An isoleucine on a β-strand gives this site its character, offering a binder both a hydrophobic side chain and a backbone free to hydrogen-bond. It belongs to the target, a cyclic nucleotide-binding domain-containing protein from Rhodospirillales. The binder is a 121-residue nanobody.

Target sequence: MNNSARRVIFPKGATVFAEGEPGTTAYVVESGRVAVFKTVKGKRVEIGDVTQGGIFGEMALIDDHPRMASAVAEEETACVIIGKERLSEQLDKAPKGVKVIVNALLGNIRAMGAELAEATVILAHDAD

Starting nanobody: QVQLVESGGGSVQAGGSLRLSCAASGYTIIGYVMAWFRQAPGKGDERVAVINVAFEVTNYADSVKGRFTISQDNAKNTVYLQMNSLKPEDTALYYCASKRATYFGSGPYNWGQGTQVTVSS

Folding the sequences together gives this model.
Amino acid sequence: MNNSARRVIFPKGATVFAEGEPGTTAYVVESGRVAVFKTVKGKRVEIGDVTQGGIFGEMALIDDHPRMASAVAEEETACVIIGKERLSEQLDKAPKGVKVIVNALLGNIRAMGAELAEATVILAHDAD
Amino acid sequence: QVQLVESGGGSVQAGGSLRLSCAASGYTIIGYVMAWFRQAPGKGDERVAVINVAFEVTNYADSVKGRFTISQDNAKNTVYLQMNSLKPEDTALYYCASKRATYFGSGPYNWGQGTQVTVSS
Repeated sequence: MNNSARRVIFPKGATVFAEGEPGTTAYVVESGRVAVFKTVKGKRVEIGDVTQGGIFGEMALIDDHPRMASAVAEEETACVIIGKERLSEQLDKAPKGVKVIVNALLGNIRAMGAELAEATVILAHDAD
Repeated sequence: QVQLVESGGGSVQAGGSLRLSCAASGYTIIGYVMAWFRQAPGKGDERVAVINVAFEVTNYADSVKGRFTISQDNAKNTVYLQMNSLKPEDTALYYCASKRATYFGSGPYNWGQGTQVTVSS
């Protein structure tokens, strides 16, 4: 019964996960709001804002890399937890080439995200 | 070009039921959050139902919880709003809306034109 609907409530200000942590779960927001951001040289660079129905942390369902970004509840937030096992059956059914391409795209996204966050901090530092 | 077309609105007596449909074109809904909003005369927009299509996670406004059900038919690229036990205060212009489910590249909702629901006492 409880295994089919794993839910969690985060109070305002709670860290759902931090950039660089290992992780194997994604979250779908049922109610509330989650900010997703990277930290570069102590500065927070916003990547996204997730509200009802949105998903975050989904890259952990596919690859084994650490969390790309931090996620923080900006208000009381209820989430449905999506485990890696939920996606494993579908990935096993996908043609091998599709799985390879998906992982390559994720690697590109992680690299681009890191470069953009660095550039954002540099530009803010150089501002008039 | 993406479009959302609502249908199924109309007039019904209190206690009745209606089913609204929202057909999407220009994209498949599987990667999206789909929502129904309503705007009653003289009132702001109210988000009445939301679904993450891929994972079927739903949320409902307290005002409609237990009476309204959002659902999908991915083969028809369509979402529905089943409205039961309708009340005069449910009278409103109902809008379908969509946005990407992911935070990265997610923008504001894309809106349909709306379909009128009128509930008489």

All structures and binding effects here are model predictions, and experiments might show otherwise. Numbering runs sequentially along each chain, with no antibody scheme.

At the start, the binder's CDR2 lays N52, F55 and V57 around target V28, while its N59 and framework R47 hydrogen-bond to target Q52. In CDR3, K99 bonds to target T51, A101 pairs backbones with target I55, and Y103 covers a hydrophobic patch. Each mutant is made from the working design, meaning the best so far, and judged against it.

## Mutant 1: A54L, T58E, N59Y

I'd call A54L, T58E and N59Y together neutral for predicted binding, so the starting design stays. In CDR2, Y59 trades hydrogen bonds to target Q52 and the E30 backbone for packing against S31 and Q52. L54 and E58 only graze target Q90 and E30, respectively. New contacts elsewhere may compensate: binder F55 makes a backbone hydrogen bond to target R86, and binder F104 meets target I47.

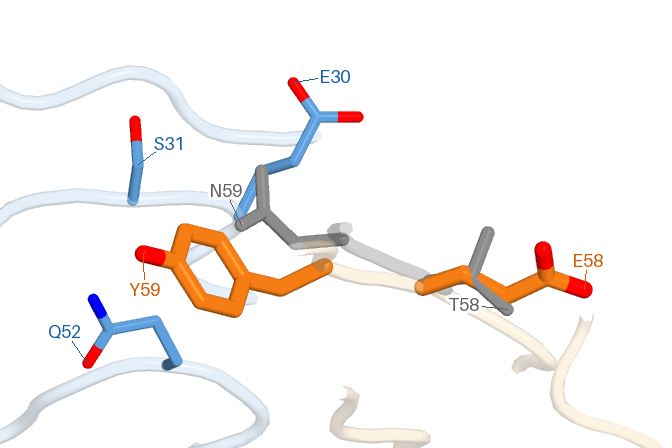
N59Y and T58E near target E30, S31 and Q52, with old side chains gray, new ones orange and target residues blue. These views use one predicted model apiece and draw its polar contacts as dashes; a bond that most other predictions lack is treated as absent in the text.

## Mutant 2: K99S, Y103K

K99S with Y103K goes down as affinity-reducing in the prediction, and neither is kept. These CDR3 changes remove the lysine that bonds to target T51 and put a charge where the ring lay against target V36, I47, V50 and F56. Either could hurt, but the mutant cannot be placed reliably enough to tell.

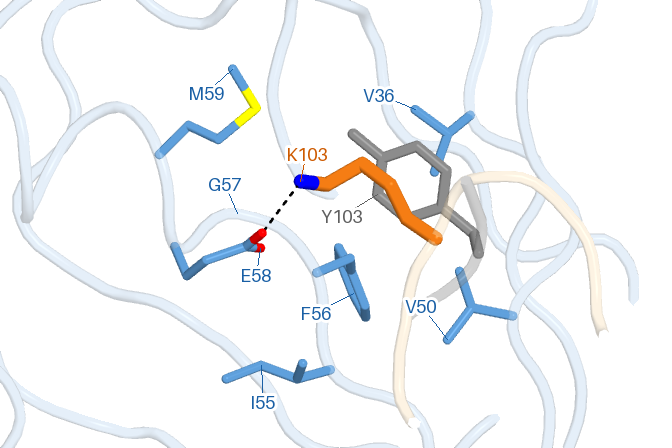
Y103K among target V36, V50, I55 and F56.

## Mutant 3: N52L, F55Y, Y103H

The binder bearing N52L, F55Y and Y103H is predicted to fall far short of the working design, and its position on the target is uncertain. Leucine cannot reproduce N52's hydrogen bond to the target G53 backbone, while both ring swaps add polarity at hydrophobic contacts. Their shares of the loss cannot be separated.

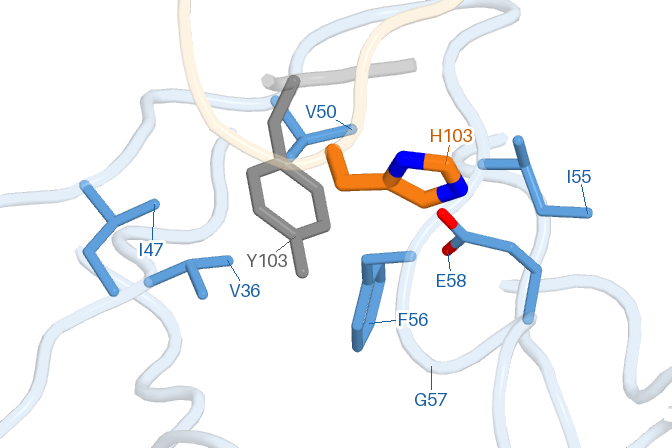
Y103H, laid onto the earlier design's pose, with target V36, I47, V50 and F56.

## Mutant 4: F55M, V57Q, K99Q

I'd call F55M, V57Q and K99Q a heavy loser for predicted binding. No dependable complex emerges, so I reason from the old one, where binder F55 and V57 cover target V28, I55, V80 and I82. A flexible methionine and a polar glutamine probably suit that surface poorly, and the bond from binder 99 to target T51 may suffer too.

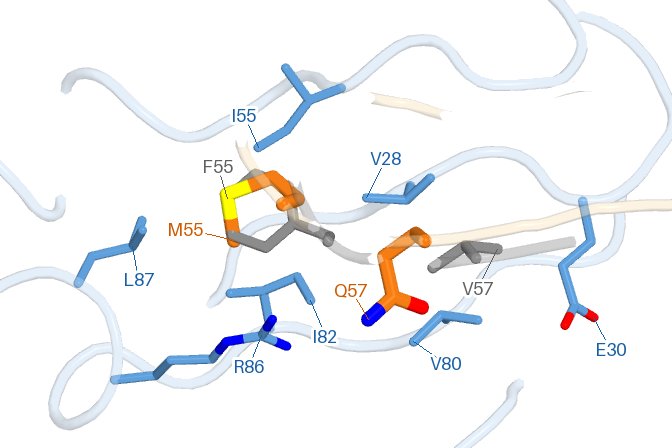
F55M and V57Q against target V28, E30, I55, V80 and I82.

## Mutant 5: N52L, F55W

The computed verdict on N52L with F55W is reduced affinity, with no settled binding geometry. Both original residues touch target V28, yet more hydrophobic bulk here does not help. I suspect the missing amide bond to the target G53 backbone, crowding by the indole, or both.

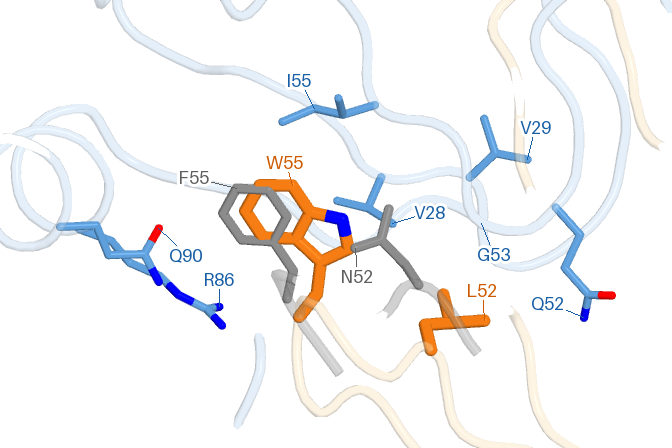
F55W and N52L near target V28, G53, I55 and R86.

## Mutant 6: N59R

With N59R alone, the modelled binder badly underperforms the working design and has no convincing placement. Asparagine bonds to target Q52 and the E30 backbone, and arginine apparently cannot substitute, despite the nearby acid. Size alone is an unlikely cause, since tyrosine is tolerated in mutant 1; arginine's charge or geometry may matter more.

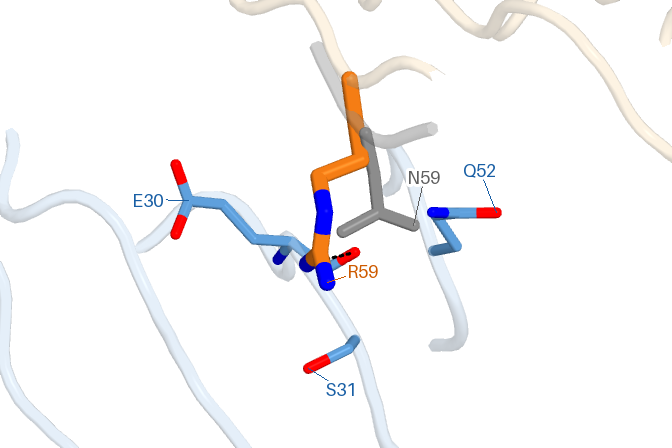
N59R beside target E30, S31 and Q52.

## Mutant 7: A101P

I'd call A101P a winner for predicted binding, and it enters the working design. Proline keeps the backbone hydrogen bond to target I55, presumably through its carbonyl since it has no amide hydrogen, and now also rests against that isoleucine. Binder F104 picks up target I47. The ring may additionally stiffen CDR3 in a useful shape.

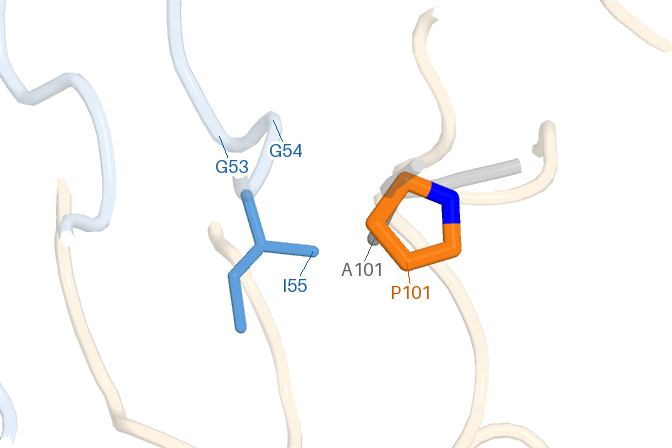
A101P alongside target G53, G54 and I55.

## Mutant 8: R100L, Y103S

R100L with Y103S reads as affinity-enhancing in the model, and both carry forward. Binder position 100 makes no lasting contact before or after. S103 retains only target F56 from the tyrosine's broad footprint, but neighbouring binder F104 gains target V36, M68 and I109. My inference is that the smaller residue lets F104 settle onto the patch, though L100 could contribute through loop shape.

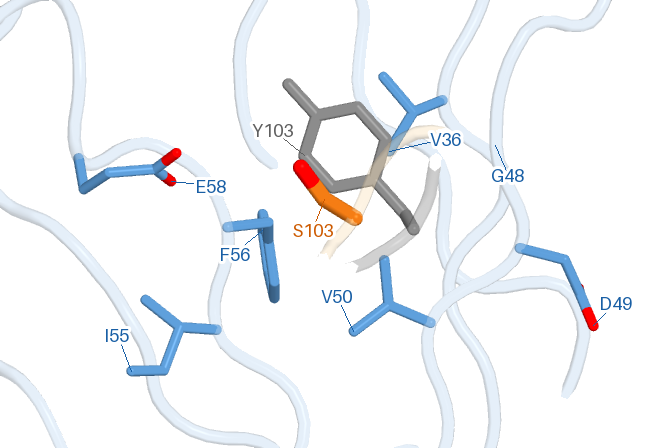
Y103S with target V36, G48, D49, V50 and F56.

## Mutant 9: F55Y, N59P, S103T

The binder carrying F55Y, N59P and S103T is predicted to trail the working design. Y55 keeps the same partners, but P59 loses the hydrogen bond to the target E30 backbone. T103 gains packing with target V36 and V50 and bonds to the D49 and I55 backbones. Meanwhile binder F104 loses target V36, and binder N52 loses target V28. The threonine's gains may come at its neighbour's expense.

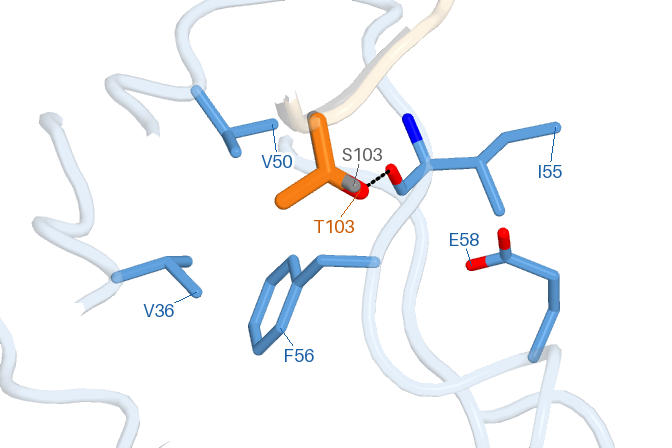
S103T among target V36, V50, I55 and F56.

## Mutant 10: N59T, S106N

I'd put N59T with S106N down as a loser for computed binding. T59 preserves the bond to the target E30 backbone and the packing against E30 and Q52. In CDR3, N106 just brushes target D49, where serine had no regular partner. These contacts don't explain the decline.

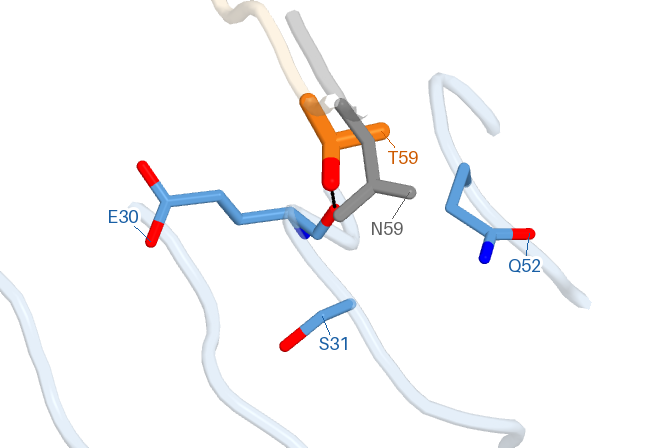
N59T next to target E30, S31 and Q52.

## Mutant 11: F55N

F55N is predicted to be strongly affinity-reducing, leaving no trustworthy docked structure. The phenyl ring lies across target V28, I55 and I82, and a small polar amide is probably poor cover for those aliphatic side chains. As a lone change, this ties the loss directly to binder position 55.

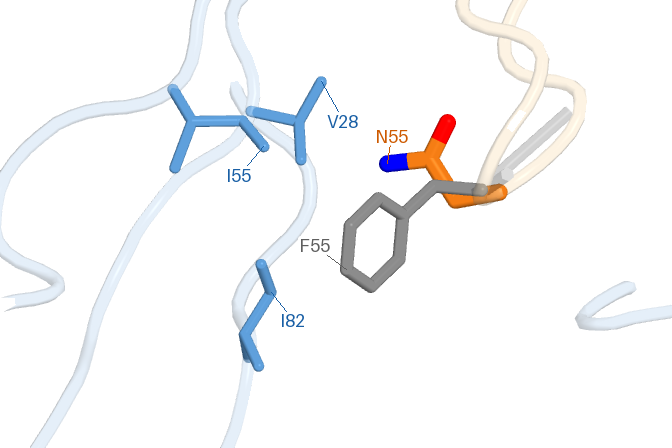
F55N, superposed on the earlier design's pose, with target V28, I55 and I82.

## Mutant 12: P101F, T102F

The binder bearing P101F and T102F underperforms the working design in the prediction. F101 keeps proline's backbone bond and packing with target I55, while F102 merely skims target I55 and E58, little more than threonine did. Binder F104 loses target V36, suggesting that the added bulk, or the loss of proline's restraint, shifts the loop.

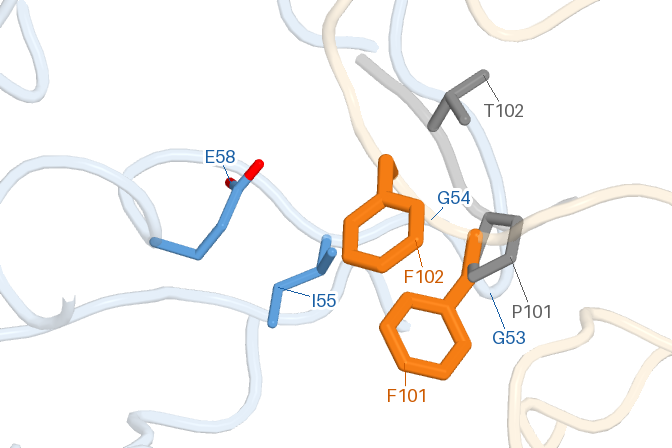
P101F and T102F near target G53, G54, I55 and E58.

## Mutant 13: N59R, S103G

I'd call N59R with S103G a big loser for modelled binding. R59 lies against target E30 and S31 but gives up the backbone bond and the Q52 contact. G103 exchanges target F56 for a backbone bond with D49, and binder F104 again loses target V36. New contacts from binder F55 to target R86 and L87 don't rescue it. Given mutant 6, arginine is my main suspect.

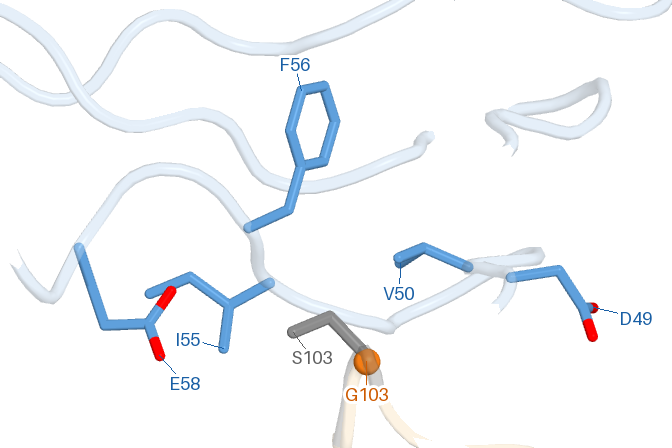
S103G with target D49, V50, I55 and F56.

## Mutant 14: F55Q, N59D, G105I

For F55Q, N59D and G105I, the forecast is sharply reduced affinity, with the binding mode unresolved. Glutamine puts an amide on the hydrophobic patch, as F55N does. Aspartate brings negative charge toward target E30, and isoleucine adds bulk where CDR3's glycine passes close to target I47 and G48. Any could contribute.

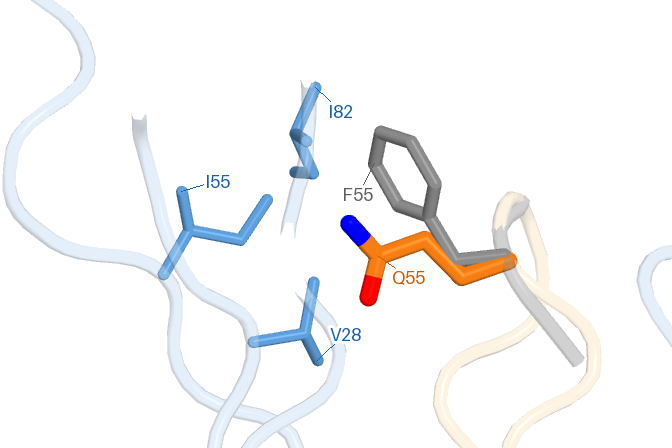
F55Q, overlaid on the earlier design's pose, with target V28, I55 and I82.

## Mutant 15: G31L, T58I, G107E

The binder bearing G31L, T58I and G107E is predicted to outperform the working design, and all three are kept. Positions 31 in CDR1 and 107 in CDR3 have no consistent target contact before or after, and I58, like threonine, only grazes target E30. The contacts offer no explanation, although replacing two glycines might restrain the loops.

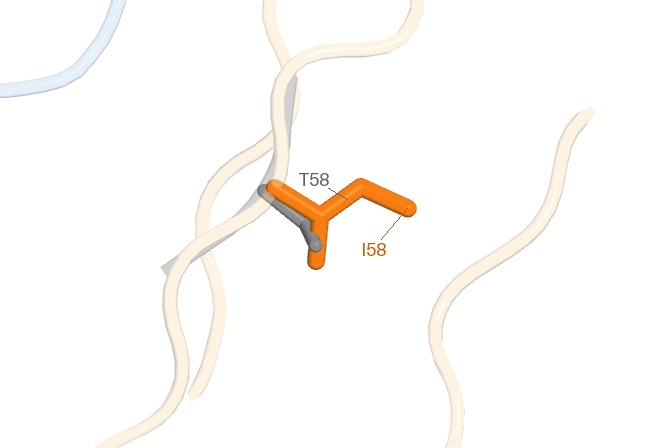
T58I, with no target residue near enough to draw.

## What the target wants

The best design overall is mutant 15, carrying G31L, T58I, R100L, A101P, Y103S and G107E. Its predicted binding is far better than the start's, with moderate confidence in the interface.

Final sequence: QVQLVESGGGSVQAGGSLRLSCAASGYTIILYVMAWFRQAPGKGDERVAVINVAFEVINYADSVKGRFTISQDNAKNTVYLQMNSLKPEDTALYYCASKLPTSFGSEPYNWGQGTQVTVSS

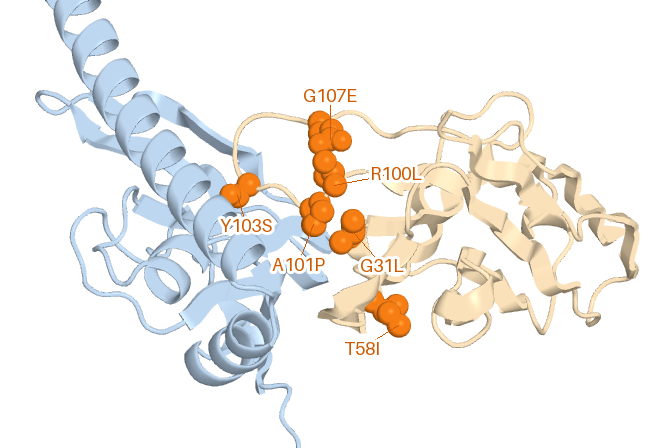
The whole final complex, with the target pale blue, the binder pale orange and side chains that differ from the start as orange spheres.

The predictions favor two aromatic anchors on the binder. F55 covers target V28, I55, I82 and R86, supported by binder V57, while F104 covers target V36, I47, M59, M68 and I109. Short amides suit CDR2, where N52 and N59 bond to the backbones of target G53 and E30. In CDR3, the preference is for proline at 101 against target I55 and a small serine at 103 beside target F56, with binder G105 pairing backbones with target I47.

The predictions disfavor a polar amide at binder 55 and arginine at 59 most directly. Combined changes also argue against leucine at 52 and aromatic bulk at 101 and 102. Judge a CDR3 change by its neighbours as well: every mutant in which binder F104 loses target V36 is predicted to bind worse, even when it gains contacts elsewhere.